# Designing a minibinder against a halobacterial universal stress protein

The target is a universal stress protein from Halobacteria.

Target sequence: MDCILVAVDDSPEARNALDYALEQFPDATIRVIHVPEFTSGSFDMDAEATVTEQAEQQAADVLEHARELAAERGRPIETEVVFGHPAKATLAYADDNDIEQIVVGSRGQGGMKRILLGSVAETIMRRADCPVTVVR

Starting binder sequence: GLSPEEREALREIIMDIEHIRDLSIYRLMQAQRRVRRRRARGEEPRESDLRLIEDLKGLIRALEARIAALQ

Computed backbone of the complex, before any changes:
């Protein structure tokens, strides 16, 4: 059974990537991951317990949106939160889970419109040991 | 200036450091949660968790400084 990995965030490009995977691989197992980012602009290391719970809730919300999109198409998906740098964590996940193809949006949350290919997608494309589909 | 190959190698190093930093942040969050859960039960936090929290904060700051120095 083919296993297709989709890495998502809240970007329109990630929604397009999941839509694409669901359409193009109707008989495959679709695994959807989200890798939270903990940069200085998105996370305060000295924060109290509520910030930790908020970060976990934000990741859960991203995957719930993915589950909702899949449900609209009548498709089950498997979802997981994965930690680390988005590109490296996605690549490691693909290797560890015998993923046959990675599908990602061309840009992530907050990407500038003038940038055709975000750094995460570029890294995944260059370094993956399996086919990568980049969706606009 | 740096060659294209040298710029790419530098980007890889920065991404490796960013990966370690983000994993360390997750470990920090887990340790902080363990401390809070024990206190909520009326228990003293484990000394190992308190030390780990202090060590991870230091590591994260050092990794962030290293990233900034390489950019």
């Amino acid at each position: 059974m083919d296993c297709i990995l989709v890495a998502v965030d809240d970007s329109p490009e990630a929604r397009n990537a999941l839509d694409y995977a669901l359409e193009q691989f109707p008989d495959a197992t679709i695994r959807v991951i989200h890798v939270p980012e903990f940069t200085s602009g998105s996370f305060d290391m000295d924060a109290e317990a509520t910030v930790t719970e908020q970060a976990e809730q934000q990741a859960a919300d991203v995957l719930e949106h993915a589950r909702e999109l899949a449900a609209e198409r009548g498709r089950p998906i498997e979802t997981e939160v994965v930690f680390g740098h988005p590109a490296k964590a996605t690549l490691a996940y693909a290797d560890d889970n015998d993923i046959e193809q990675i599908v990602v949006g061309s840009r992530g949350q907050g990407g500038m419109k003038r940038i055709l290919l975000g750094s995460v997608a570029e890294t995944i494309m260059r370094r993956a040991d399996c086919p990568v589909t980049v969706v606009r | 200036g740096l060659s294209p190959e040298e710029r790419e190698a530098l980007r890889e190093i920065i991404m490796d450091i960013e990966h370690i930093r983000d994993l360390s942040i997750y470990r920090l969050m887990q340790a902080q949660r363990r401390v809070r859960r024990r206190r909520a039960r009326g228990e003293e936090p484990r000394e190992s968790d308190l030390r780990l929290i202090e060590d991870l904060k230091g590591l994260i700051r050092a990794l962030e400084a290293r990233i900034a120095a390489l950019q």

Every complex described here is a computed model, and every binding outcome is a prediction drawn from those models rather than a measurement.

Variant 1. The binder mutation M15E has a negative predicted effect. In the starting design, which is the first parent, M15 sits in helix 1 and rests against target H85 and T123. With glutamate there, the binder cannot be placed reliably, so there are no new contacts to compare. Plausibly, this spot suits a flexible, nonpolar side chain better than a charge that must shed water to fit.

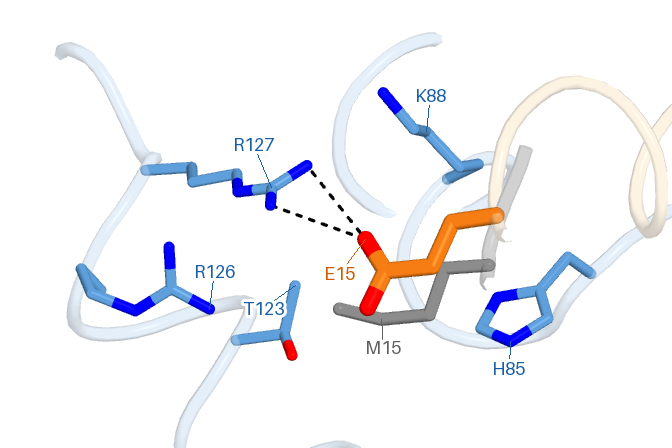
M15E is shown with target H85, K88, T123, R126 and R127, with the old side chain in gray, the new one in orange and target residues in blue. Throughout, dashed lines are the polar contacts of just the one model drawn; the text follows the consensus of the predictions, so the two can differ.

Variant 2. With Y26L, the modelled interface deteriorates. The parent's Y26, in helix 1, lies against target F83, one aromatic ring meeting another. Leucine keeps the hydrophobic character but is branched rather than flat. The variant yields no trustworthy binding arrangement, which leaves the cause open, and the tyrosine stays.

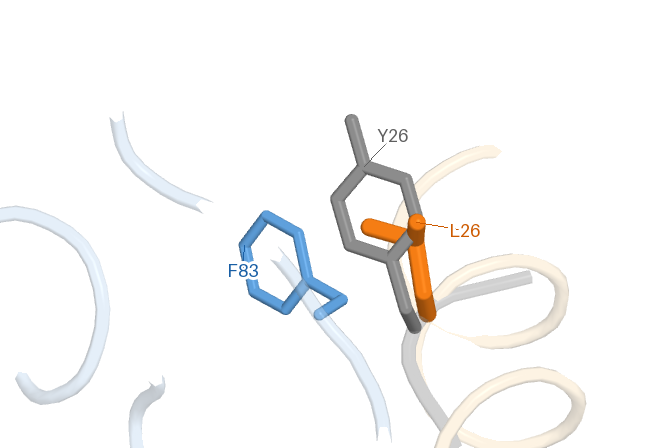
Y26L is shown with target F83.

Variant 3. E12L leaves the prediction essentially unchanged. Binder E12, early in helix 1, forms salt bridges with target R126 and R127, whereas leucine simply leans against R127. Arginine has a hydrocarbon stem as well as a charged tip, so nonpolar contact may make up for the lost pairing, or these salt bridges may contribute little. The parent is kept.

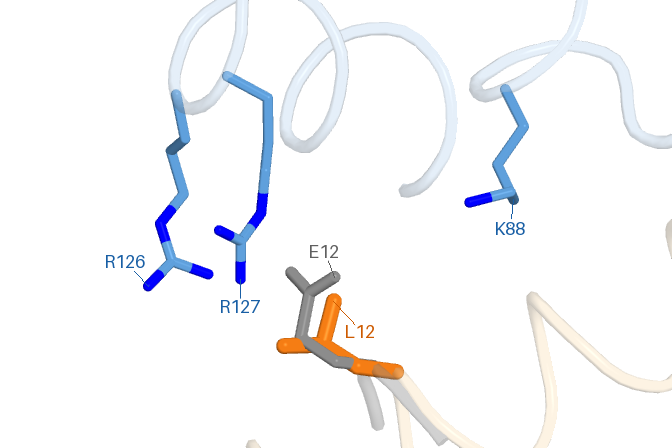
E12L is shown with target K88, R126 and R127.

Variant 4. D22G has a large positive predicted effect. Binder D22, midway along helix 1, presses against target G84, while the new glycine only grazes F83 and G84. Elsewhere, binder R21 gains contact with target F38, and binder M29 trades F38 and F43 for E56 and F83. Because G84 has no side chain, the aspartate was probably crowding the target's backbone with a poorly compensated charge, and removing it may let the helix settle. This variant becomes the parent.

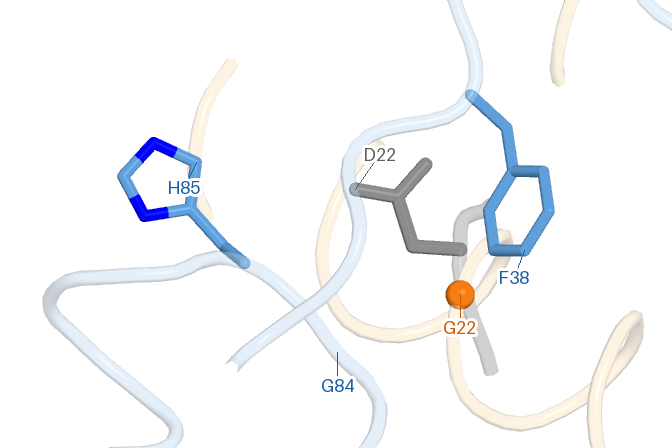
D22G is shown with target F38, G84 and H85.

Variant 5. The modelled interface deteriorates under I25W. Binder I25, in helix 1, nestles against target F38 and F43. Tryptophan keeps these and also reaches M45 and V51, while binder M29 picks up A55 and R21 loses F38. Touching more of the target is therefore no guarantee of a better design. The bulky ring may disturb the fit of its neighbors, though the contacts do not establish this. Isoleucine is retained.

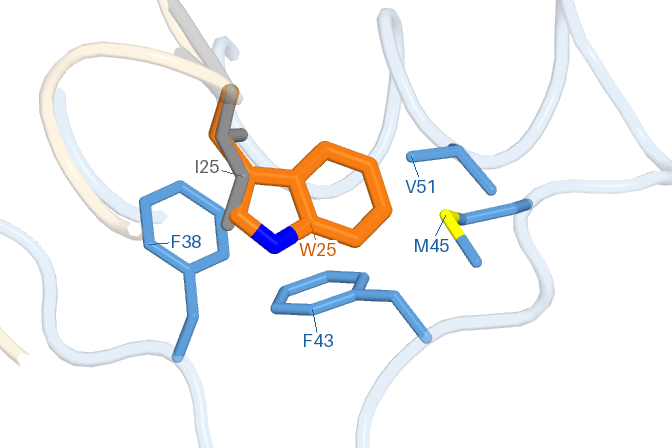
I25W is shown with target F38, F43, M45 and V51.

Variant 6. L28F improves the modelled interface. Leucine at this helix 1 position meets target M45, and phenylalanine spans both M45 and F43. A hydrogen bond from binder K57 to the backbone of M45 is lost. An aromatic ring is a good partner for both methionine and phenylalanine, so fuller coverage of this hydrophobic loop probably outweighs that loss. The parent now carries D22G and L28F.

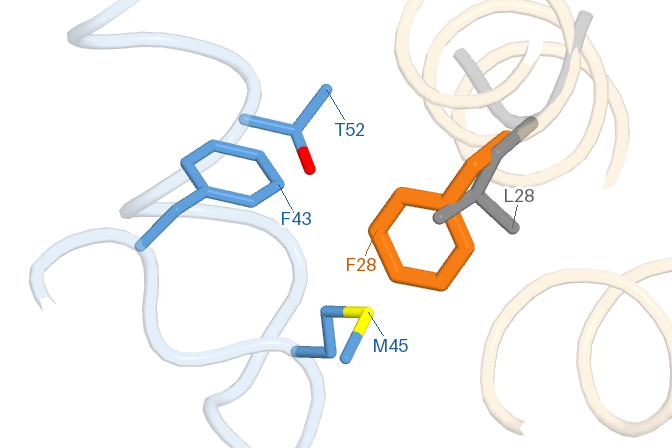
L28F is shown with target F43, M45 and T52.

Variant 7. For L23K, the predicted effect is neutral. Binder L23, in helix 1, touches target F83, while lysine makes only glancing contact with F83 and G84. The leucine's contribution therefore seems modest, and the long, flexible lysine may be able to keep its charge in water. The mutation is not carried forward.

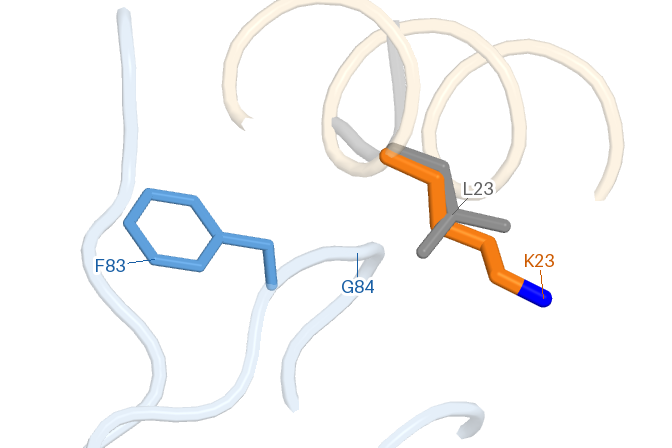
L23K is shown with target F83 and G84.

Variant 8. E12D makes no appreciable difference to the modelled interface. In the current parent, binder E12 pairs with target K88 and R127. The shorter aspartate keeps the salt bridge to R127 but no longer reaches K88. Together with the leucine result, this suggests that position 12 does not depend on any particular charge pairing. Glutamate remains.

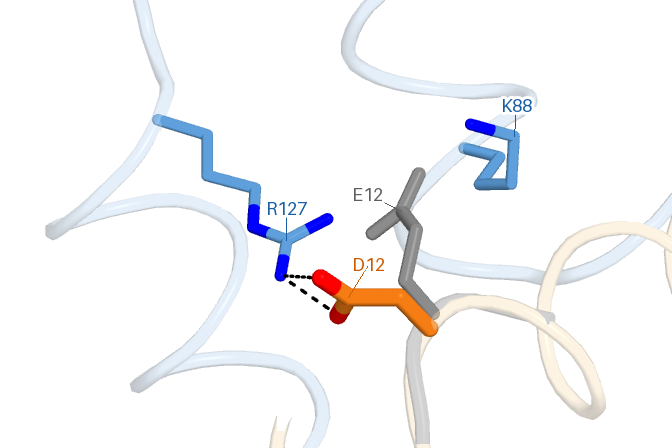
E12D is shown with target K88 and R127.

Variant 9. The prediction holds steady with Q32H. Binder Q32, toward the end of helix 1, hydrogen bonds to target T52, and histidine lays its ring against that residue instead. Binder F28 also gains contact with T52, and binder R36 forms a hydrogen bond to it. These look like roughly equivalent ways of engaging the threonine, and the parent stays as it is.

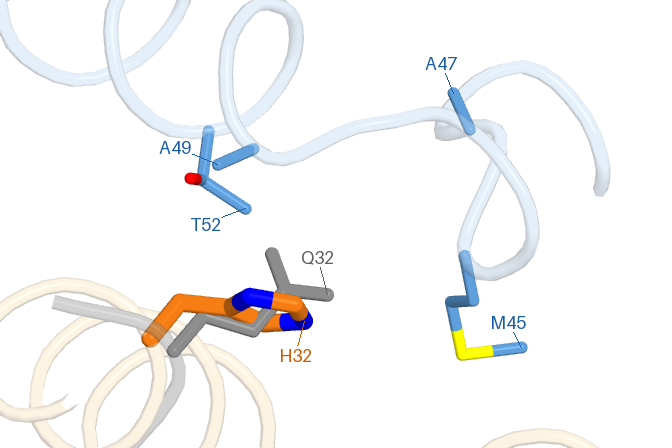
Q32H is shown with target M45, A47, A49 and T52.

Variant 10. G22D, which restores the original aspartate, has a strongly negative predicted effect. Where glycine skimmed target F83 and G84, aspartate pushes against F38 and G84. Binder E18 gains a hydrogen bond to target H85, but binder M29 loses F83. The reversal supports the inference from variant 4, now with F28 present: this spot appears to have little room for a charged side chain. Glycine is kept.

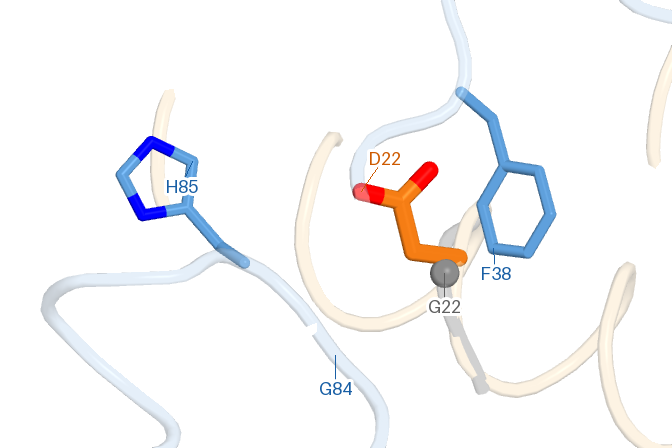
G22D is shown with target F38, G84 and H85.

Variant 11. With E18N, the modelled interface deteriorates sharply. Binder E18, in helix 1, lies along target H85, whereas the shorter asparagine only brushes G84 and H85. Farther away, binder E12 loses its salt bridge to K88 and binder R36 loses contact with E53. Losses at both ends of the helix suggest a wider shift, perhaps because asparagine favors helices less than glutamate does. The local contacts alone do not explain so large a change, and E18 stays.

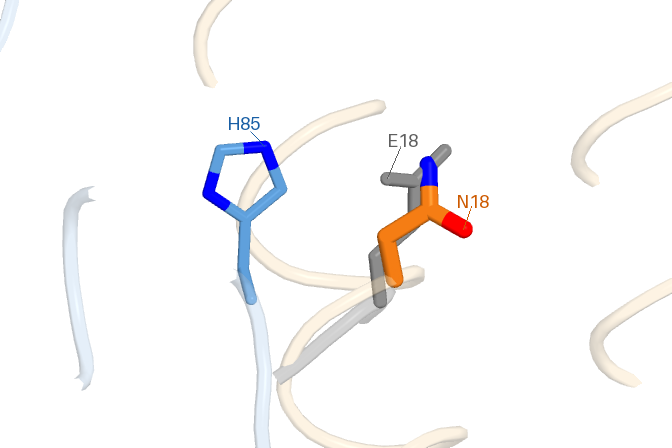
E18N is shown with target H85.

Variant 12. E64D is neutral in its predicted effect. Binder E64 belongs to helix 2 and rests against target S40. Aspartate carries the same charge on a shorter arm and scarcely reaches the serine. This contact appears to be peripheral, since weakening it costs nothing evident. The parent is unchanged.

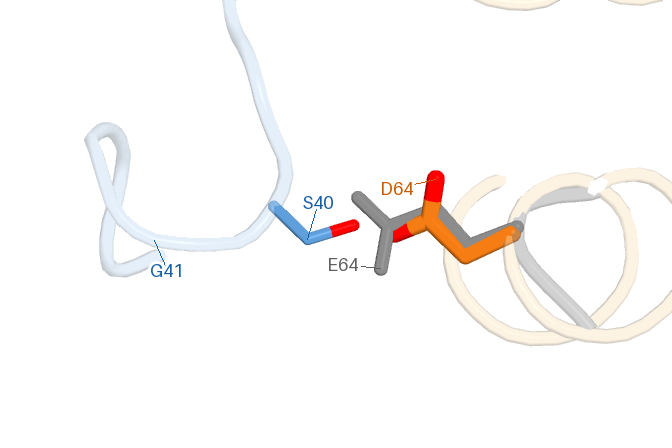
E64D is shown with target S40 and G41.

Variant 13. A9R neither improves nor worsens the modelled interface. Position 9 lies near the start of the binder's helix 1, and neither alanine nor arginine makes a lasting contact with the target. Both residues suit a helix, and the added charge presumably sits in solvent. Alanine is retained.

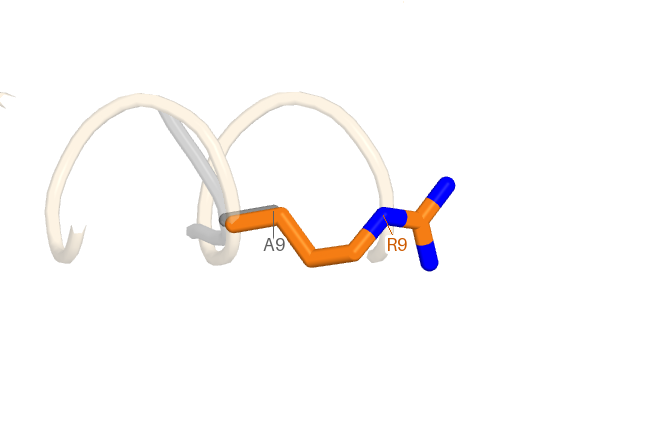
A9R is shown with no target residue close enough to be drawn.

Variant 14. The predicted effect of Y26G is positive. The binder's tyrosine lay against target F83, which glycine hardly touches. Binder M29 regains F43, binder Q32 swaps its hydrogen bond to T52 for a packing contact, and binder E18 draws away from H85. The aromatic pairing thus seems dispensable, and clearing the side chain may let the helix sit more comfortably. Leucine could have been an obstruction of a more awkward shape, although it was tried in an earlier parent that still had D22. Y26G joins D22G and L28F in the parent.

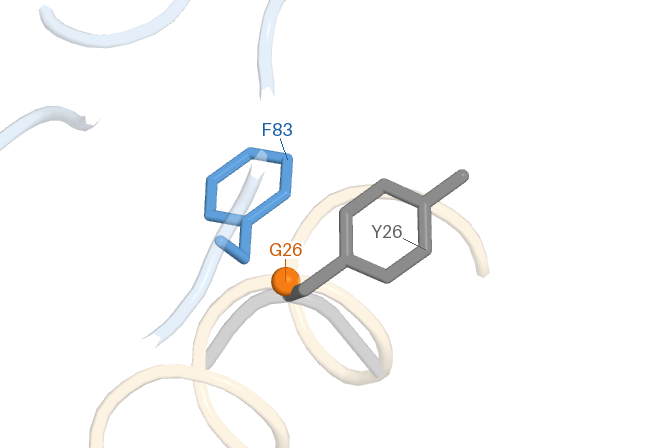
Y26G is shown with target F83.

Variant 15. E18M leaves the modelled interface about as good as before. In this parent, binder E18 makes only faint contact with target H85, and methionine restores a fuller one. Binder R21 gains contact with F38, while binder E64 loses S40. Neither the negative charge nor closer contact with H85 seems to matter much here, so the mutation is not adopted.

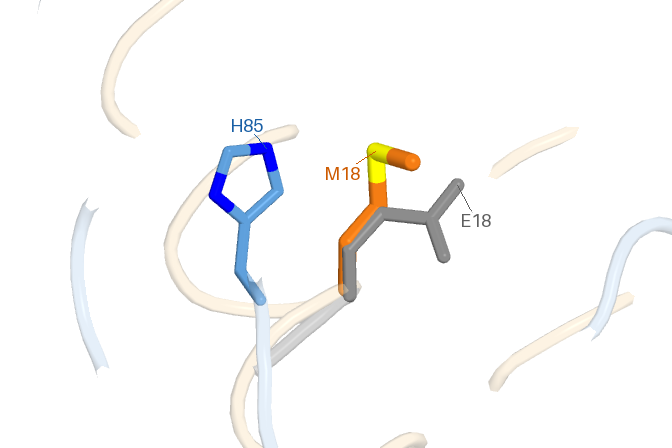
E18M is shown with target H85.

Variant 16. I60S has a negative predicted effect. Binder I60, in helix 2, sits against target M45, and serine still touches it. However, binder R61 loses M45, M29 loses F43 and Q32 loses T52, despite new contact between E18 and H85 and a hydrogen bond from E64 to S40. A small polar residue probably shelters the methionine less well and may loosen the surrounding packing. Isoleucine stays.

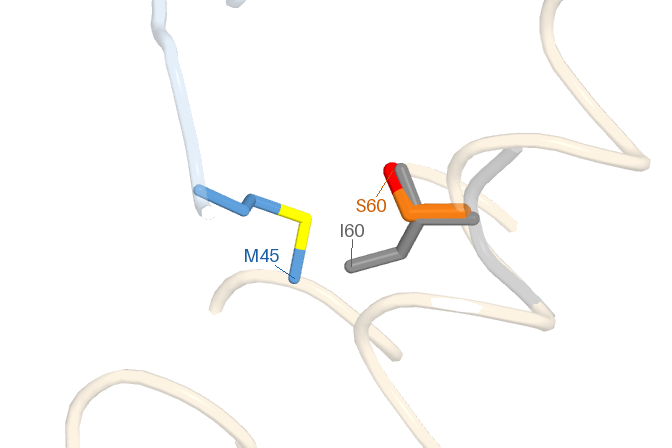
I60S is shown with target M45.

Variant 17. With E18A, the predicted effect is negligible. Like the glutamate it replaces, the binder's alanine makes only marginal contact with target H85, so a long side chain seems unnecessary. Glutamate, methionine and alanine all favor helices, which fits the idea that asparagine fared badly through its backbone preferences. That remains tentative, because asparagine was tried before Y26G and this helix accepts glycine elsewhere. The parent is kept.

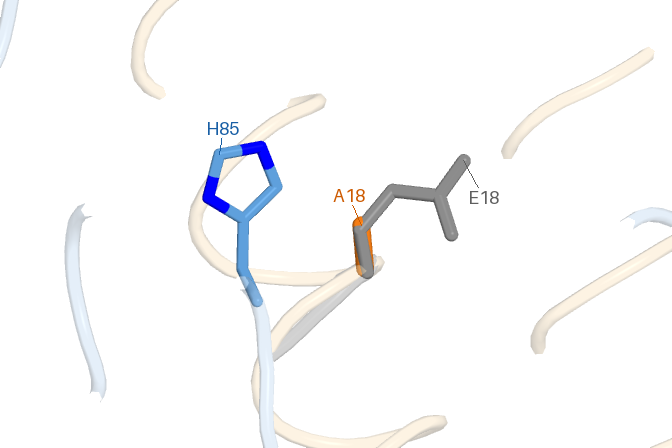
E18A is shown with target H85.

The best design overall is variant 14, which combines D22G, L28F and Y26G. Its interface is modelled with confidence, and it is predicted to be far better than the starting design.

Final binder sequence: GLSPEEREALREIIMDIEHIRGLSIGRFMQAQRRVRRRRARGEEPRESDLRLIEDLKGLIRALEARIAALQ

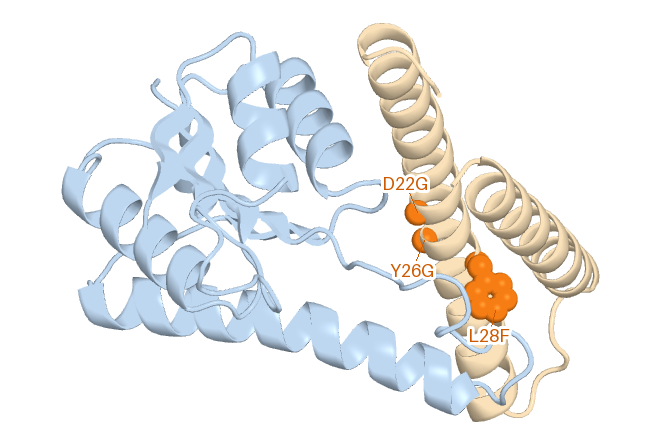
The whole final complex is shown with the target in pale blue, the binder in pale orange and the side chains that differ from the start as orange spheres.

The predictions favor a binder that leaves room beside target F83 and G84 and covers the hydrophobic loop bearing F38, F43 and M45. Glycine is the best residue tried at binder positions 22 and 26. Against the loop, the models prefer isoleucine at 25, phenylalanine at 28 and isoleucine at 60, and against target H85 and T123 they prefer methionine to glutamate at 15.

Other binder residues contribute to the final model but were never mutated, so their importance is inferred from contacts alone. H19 lies against target G84, H85, K88 and A89 and hydrogen bonds to the backbone of H85, while M29 reaches from F38 and F43 to T52, A55, E56 and F83. Salt bridges join binder D16 to target K88, R33 and R36 to E56, and K57 and R61 to D46.

Binder positions 9, 12, 23, 32 and 64 tolerate the substitutions tried, and position 18 accepts helix-favoring residues of varied size. The predictions argue against glutamate at 15, asparagine at 18, aspartate at 22, tryptophan at 25, leucine at 26 and serine at 60. Overall, they favor well-fitted nonpolar side chains and clearance near the target's backbone over simply adding contacts.